# Shaping a nanobody against a DUF1822 family protein

The starting design is a nanobody that sets its CDR2 and CDR3 loops against a DUF1822 family protein from Cyanophyceae. CDR2 lies mostly along the target's strands, while CDR3 reaches over a neighbouring acidic loop.

Target sequence: MILVVAFTPENDKEMNMLVEVRPTSGQIYLPPNLQLMALDEEGAVLMEAQTRSSNNFIQLQFSGFPGECFTVKVALGNISVSENFVI

Starting nanobody: QVQLQESGGGLVQAGGSLRLSCAASGSTFSIRAMGWYRQAPGKEREFVATISRGGLKFYADSVKGRFTISRDNAKNTVYLQMNSLKPEDTAVYYCAVLALLRGRGGKPSNYWGQGTQVTVSS

Folding the sequences together gives this model.
Amino acid sequence: MILVVAFTPENDKEMNMLVEVRPTSGQIYLPPNLQLMALDEEGAVLMEAQTRSSNNFIQLQFSGFPGECFTVKVALGNISVSENFVI
Amino acid sequence: QVQLQESGGGLVQAGGSLRLSCAASGSTFSIRAMGWYRQAPGKEREFVATISRGGLKFYADSVKGRFTISRDNAKNTVYLQMNSLKPEDTAVYYCAVLALLRGRGGKPSNYWGQGTQVTVSS
Repeated sequence: MILVVAFTPENDKEMNMLVEVRPTSGQIYLPPNLQLMALDEEGAVLMEAQTRSSNNFIQLQFSGFPGECFTVKVALGNISVSENFVI
Repeated sequence: QVQLQESGGGLVQAGGSLRLSCAASGSTFSIRAMGWYRQAPGKEREFVATISRGGLKFYADSVKGRFTISRDNAKNTVYLQMNSLKPEDTAVYYCAVLALLRGRGGKPSNYWGQGTQVTVSS
């Protein structure tokens, strides 16, 4: 699976984030019950998405100010990967 | 225990505006991530908006561009400004203090308010 995180300006003060999970090259669909989460520094789940049966991708979109931190977590069953980001 | 008090609900015509407020009080005074969820009759409670303690803002697609979440950390209060209201926005709106995910991705239980009714007439 491939994690994509893109930062684009919303206005003079805010950034928009797009966080997306795509299948590996050669695969059409993500596995079912894959969870994608955005977390704050304390571990609060701010937004989440989950694959069902035939998702080509899943994504989260949100906004914030430079200097703010978030964590992206991708989970499937008992296996998870997390990455920390600063806007 | 955390106590949540919602206010600002009511009856409004389509196209109108309302501002919801939710004050958090009780034994915890630490600034926490908070949010708004809503539940229409016969439907599951659905995500509306959340705000991290640092100010990250998340919105459901159905409300993006019409609703704005904000907070006043000094008052432990979160707000939801609802503009361009539609009959489909009719629901009980619940304030939440978001539970923290520990270790594995379990099912965290939020702290919920009692809810405030929002009714949008056509």

Residues are numbered sequentially along each chain, not by an antibody scheme. All structures and binding effects here are inferred by computation, not measured.

The binder's Phe58 rests on a hydrophobic patch formed by target Ala38, Leu46, Met47 and Phe62. Binder Lys57 and Arg53 form salt bridges with target Glu14 and Glu42, respectively. Each mutant changes one binder residue in the incumbent, the best design so far, and is compared with it.

## CDR3 and the far end of CDR2

What does Arg104Ser do in CDR3? The mutant ranks about the same, so the incumbent stays. Arginine donates a hydrogen bond to the backbone of target Asn78, whereas serine makes no lasting contact. That bond seems to be worth little.

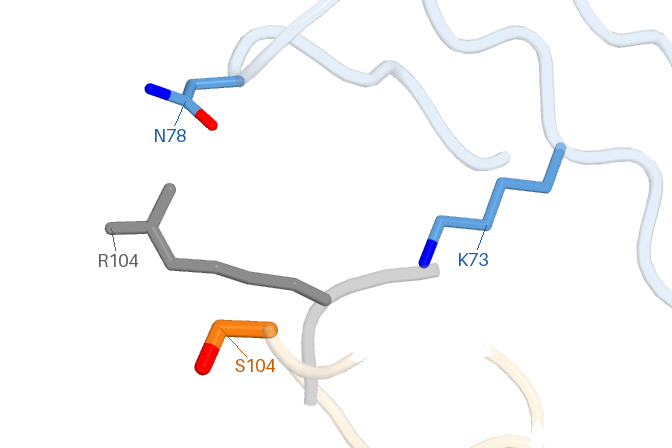
Arg104Ser near target Lys73 and Asn78, with the old side chain gray, the new one orange and target residues blue. Here and below, any dashes link polar atoms that lie close in one sampled model; some don't hold up in repeat predictions, and the text doesn't count them.

How does Phe58Ile fare in CDR2? It ranks far worse. The phenyl ring touches target Ala38, Leu46, Met47 and Phe62, and with isoleucine the binder cannot be placed reliably. A short, branched side chain probably cannot cover the same surface.

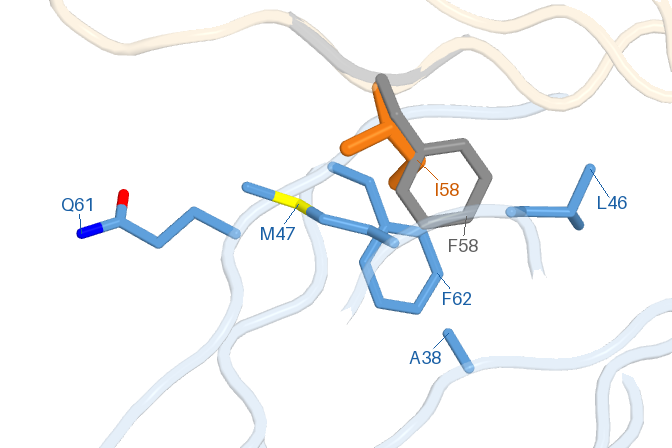
Phe58Ile, overlaid on the incumbent's pose, with target Ala38, Leu46, Met47 and Phe62.

And Phe58Tyr, which adds a hydroxyl to the ring? This is expected to hurt, and the binding pose becomes uncertain. The nonpolar patch around target Leu46 and Phe62 may offer the hydroxyl no partner to replace the water it gives up.

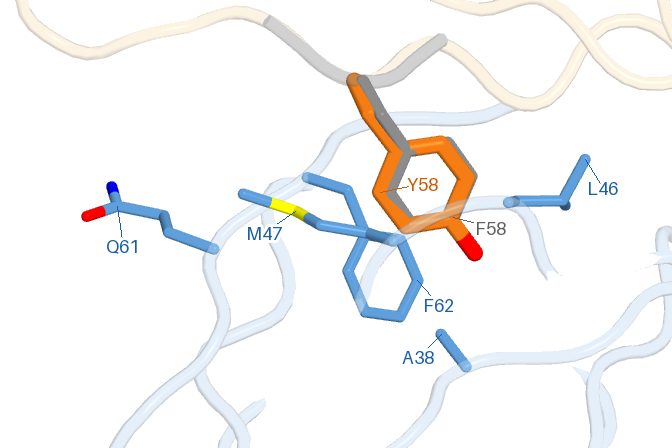
Phe58Tyr with target Ala38, Leu46, Met47 and Phe62.

What about Lys57Asn, next door? The mutant ranks far worse. Lysine pairs with target Glu14 while its backbone hydrogen-bonds to that of target Ser63, and no dependable pose emerges without it. Asparagine could in principle keep the backbone bond, so the lost charge and reach are the likelier cause.

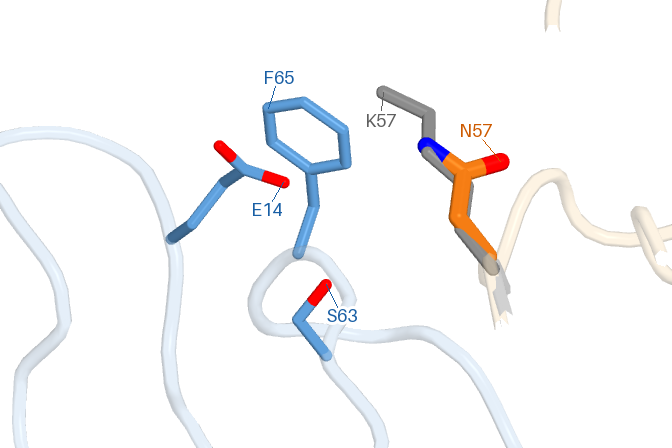
Lys57Asn, overlaid on the incumbent's pose, with target Glu14, Ser63 and Phe65.

How does Phe58Leu compare with the incumbent? It ranks far worse, with no clear placement on the target. Leucine is hydrophobic but lacks a broad, flat face, which suggests that the patch under Phe58 selects for shape as well as greasiness.

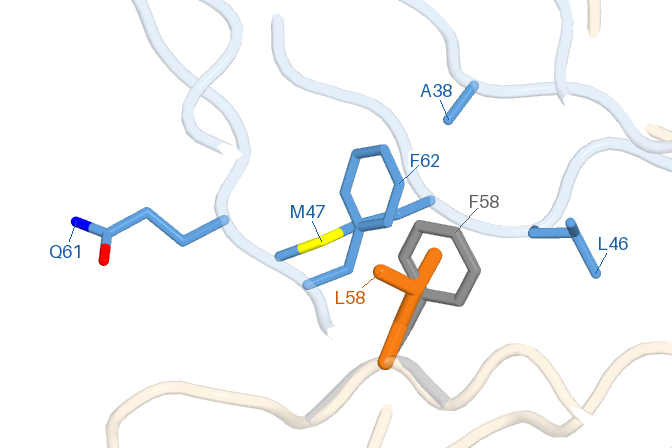
Phe58Leu, overlaid on the incumbent's pose, with target Ala38, Leu46, Met47 and Phe62.

## Along CDR3

What follows from Leu98Arg? This mutation is expected to hurt. Leucine lies against target Leu46, and arginine leaves the binder's position in doubt. A charged group is probably a poor neighbour for that nonpolar side chain.

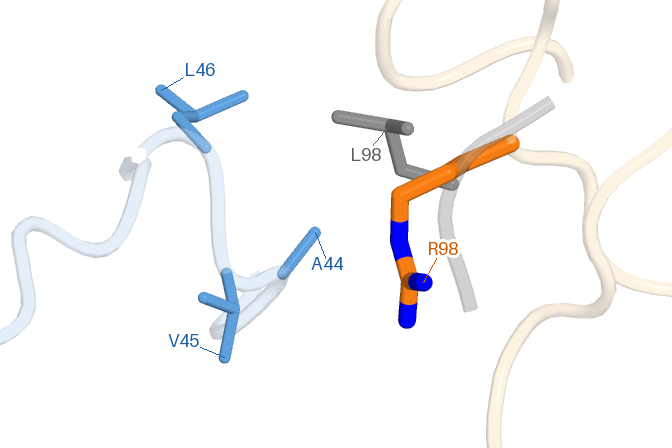
Leu98Arg with target Ala44, Val45 and Leu46.

What if a side chain is removed altogether, as in Arg104Gly? The mutant ranks better and becomes the incumbent. The hydrogen bond to target Asn78 goes, and no stable contact replaces it. Serine loses the same bond without benefit, so contacts do not explain the gain; glycine's backbone freedom may suit the loop.

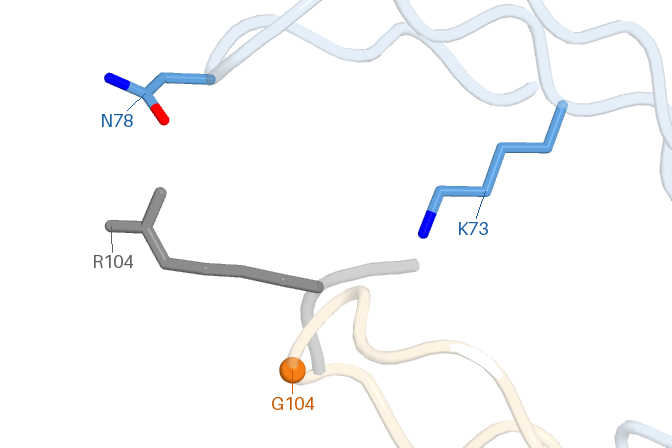
Arg104Gly near target Lys73 and Asn78.

With Gly104 carried forward, what does Ala99Val do? It ranks far worse. Alanine only grazes target Gly43, Ala44 and Val45, yet valine leaves the pose unresolved. Its extra methyl groups may crowd the interface or disturb CDR3 itself.

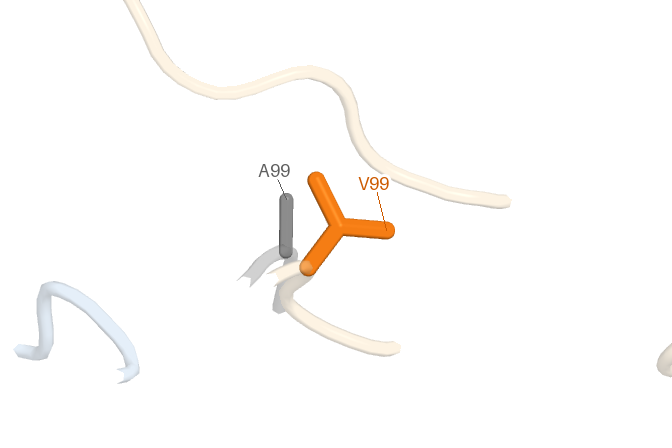
Ala99Val, with no target residue near enough to draw.

## Along CDR2

How does the design respond to Leu56Glu? The change is expected to hurt badly. Leucine nestles against target Phe62 and Glu68, while the mutant has no trustworthy pose. Glutamate likely gives up nonpolar contact and brings a negative charge close to another.

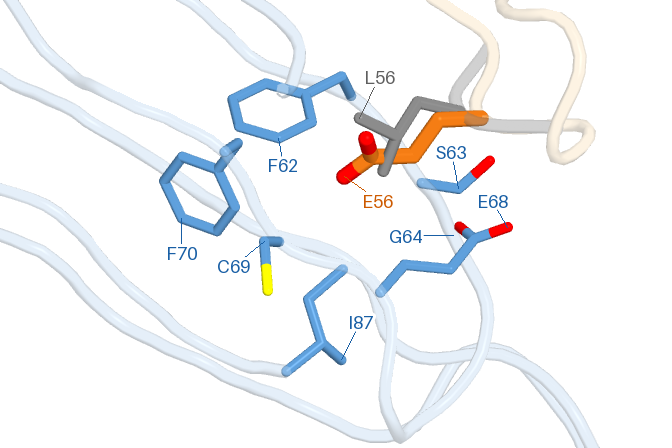
Leu56Glu, overlaid on the incumbent's pose, with target residues including Phe62 and Glu68.

What comes of Gly54Arg? It ranks worse. Glycine just brushes target Glu68, whereas arginine forms a salt bridge with target Glu41. The new contact does not account for the decline; perhaps the loop needs glycine's flexibility more than it needs an ion pair.

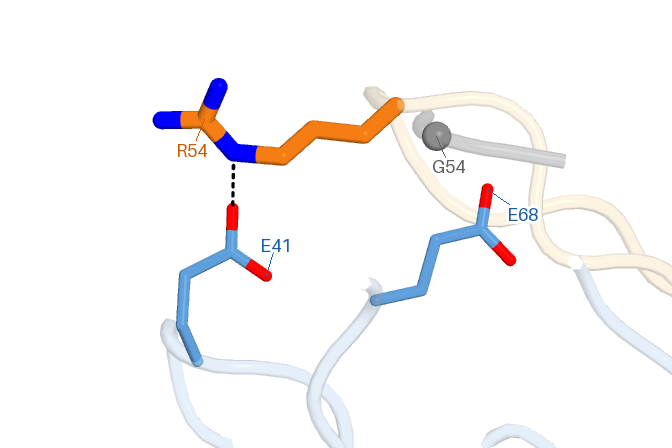
Gly54Arg with target Glu41 and Glu68.

Where does Ser52Phe rank? Far worse than the incumbent. The small serine already touches target Leu46, and with phenylalanine the prediction settles on no firm arrangement. There may be no room for a ring, however hydrophobic its neighbour.

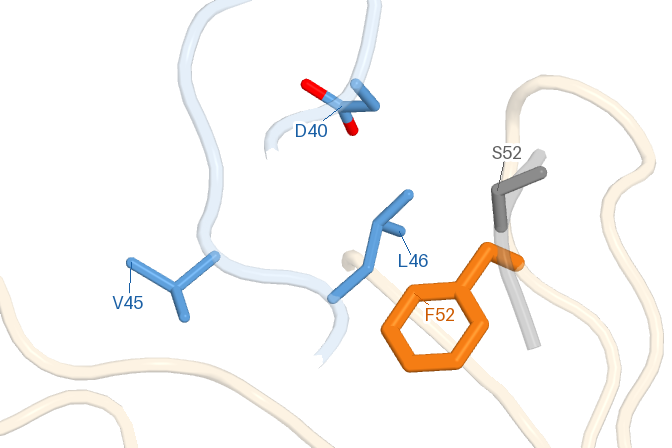
Ser52Phe with target Asp40, Val45 and Leu46.

What happens with Thr50Leu? The mutant ranks far better and takes over as incumbent. Threonine's hydrogen bond to the backbone of target Leu46 gives way to nonpolar contact with target Leu46 and Met47, plausibly a closer match to the patch.

The interface also shifts. Binder Arg32 in CDR1 gains salt bridges to target Asp40 and Glu42, binder Arg53 loses its bridge to that glutamate, and binder Leu100 parts from target Glu42 and Gly43. Some of the benefit may come from this rearrangement.

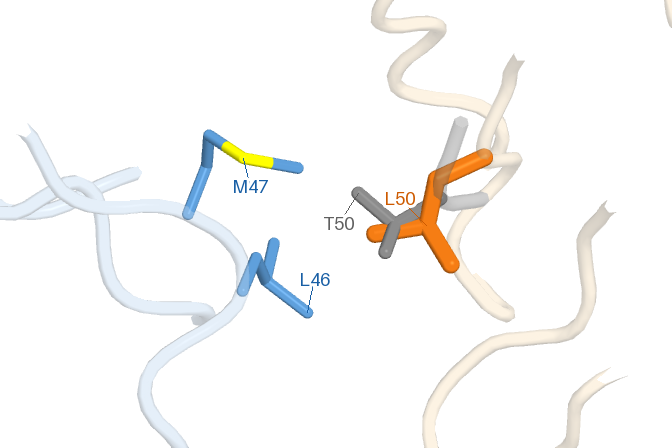
Thr50Leu with target Leu46 and Met47.

On top of Leu50 and Gly104, what does Gly55Tyr do? It is expected to help, and this mutant becomes the incumbent. Glycine scarcely meets target Ser63 and Gly64, but tyrosine leans against target Phe65, probably adding useful aromatic contact. Binder Arg53 also regains its bridge to target Glu42, and binder Arg32 adds a hydrogen bond to that residue's backbone, while binder Pro108 loses touch with target Val45.

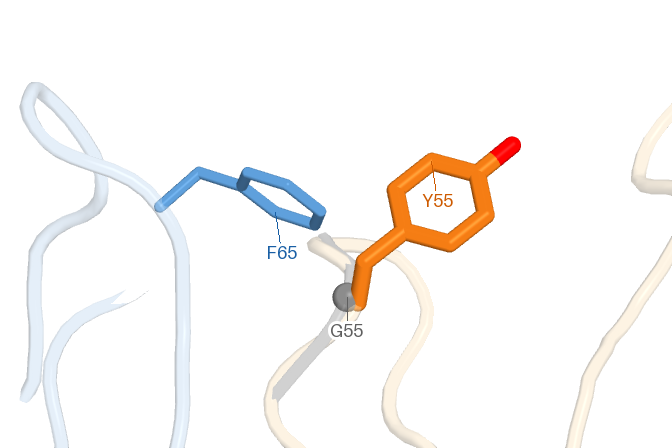
Gly55Tyr with target Phe65.

## Across the three CDRs

What is the effect of Arg32Asn in CDR1? The mutant ranks worse. Arginine forms salt bridges with target Asp40 and Glu42 and bonds to the latter's backbone. Asparagine still hydrogen-bonds to both acids and touches target Ala44, but neutral bonds appear to be an incomplete substitute for positive charge at this loop.

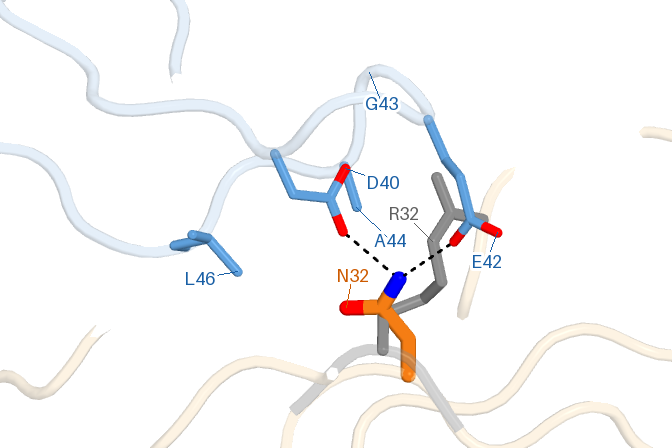
Arg32Asn with target residues including Asp40, Glu42 and Ala44.

How about Leu100Arg in CDR3? It is expected to hurt. By now the leucine has no persistent target contact, and arginine finds none either, so the effect seems indirect. Binder Leu50 gains contact with target Leu46, but target Glu42 loses both its backbone bond from binder Arg32 and its bridge to binder Arg53. Binder Leu56 also separates from target Glu68.

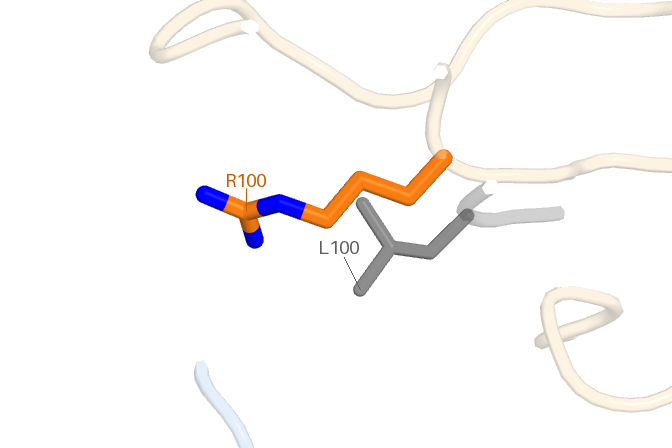
Leu100Arg, with no target residue near enough to draw.

Back in CDR2, what does Phe58Met do? It ranks far worse, so the incumbent stands. Phenylalanine still covers target Ala38, Leu46, Met47 and Phe62, whereas the methionine mutant cannot be positioned with confidence. A flexible chain apparently cannot stand in for the rigid ring.

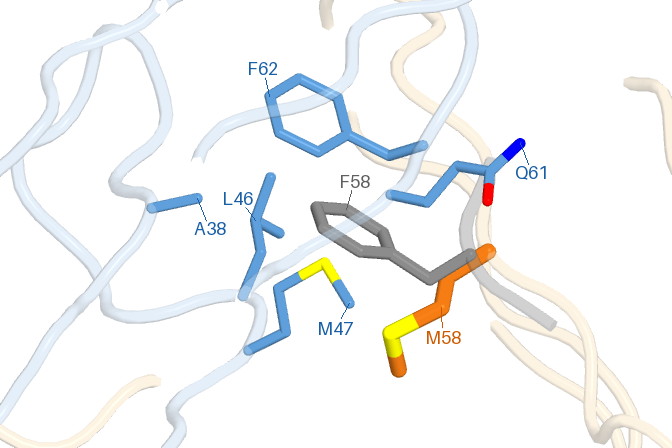
Phe58Met with target Ala38, Leu46, Met47 and Phe62.

## The whole interface

The best design overall combines Thr50Leu, Gly55Tyr and Arg104Gly. It ranks far better than the start, and its interface is predicted with confidence.

Its sequence: QVQLQESGGGLVQAGGSLRLSCAASGSTFSIRAMGWYRQAPGKEREFVALISRGYLKFYADSVKGRFTISRDNAKNTVYLQMNSLKPEDTAVYYCAVLALLRGGGGKPSNYWGQGTQVTVSS

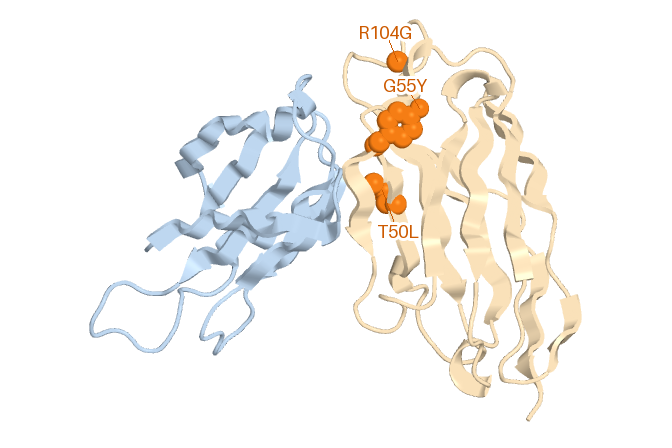
The final complex, with the target pale blue, the binder pale orange and side chains that differ from the start as orange spheres.

The predictions favor a binder anchored through CDR2. They call for phenylalanine at binder position 58, over the target's hydrophobic patch: tyrosine is worse there, and isoleucine, leucine and methionine are far worse. Around it they favor binder Leu56 against target Phe62, and binder Tyr55 against target Phe65. Leucine is also preferred to threonine at position 50, although its direct contacts do not persist in the final model.

Positive charge is favored at particular sites: binder Lys57 facing target Glu14, and binder Arg32 facing target Asp40 and Glu42, with binder Arg53 sharing that glutamate. It is no general remedy, since arginine at binder positions 54, 98 and 100 is expected to hurt. The predictions also favor keeping the binder small at Ser52, Gly54 and Ala99, using glycine at 104, and avoiding an acidic side chain at 56.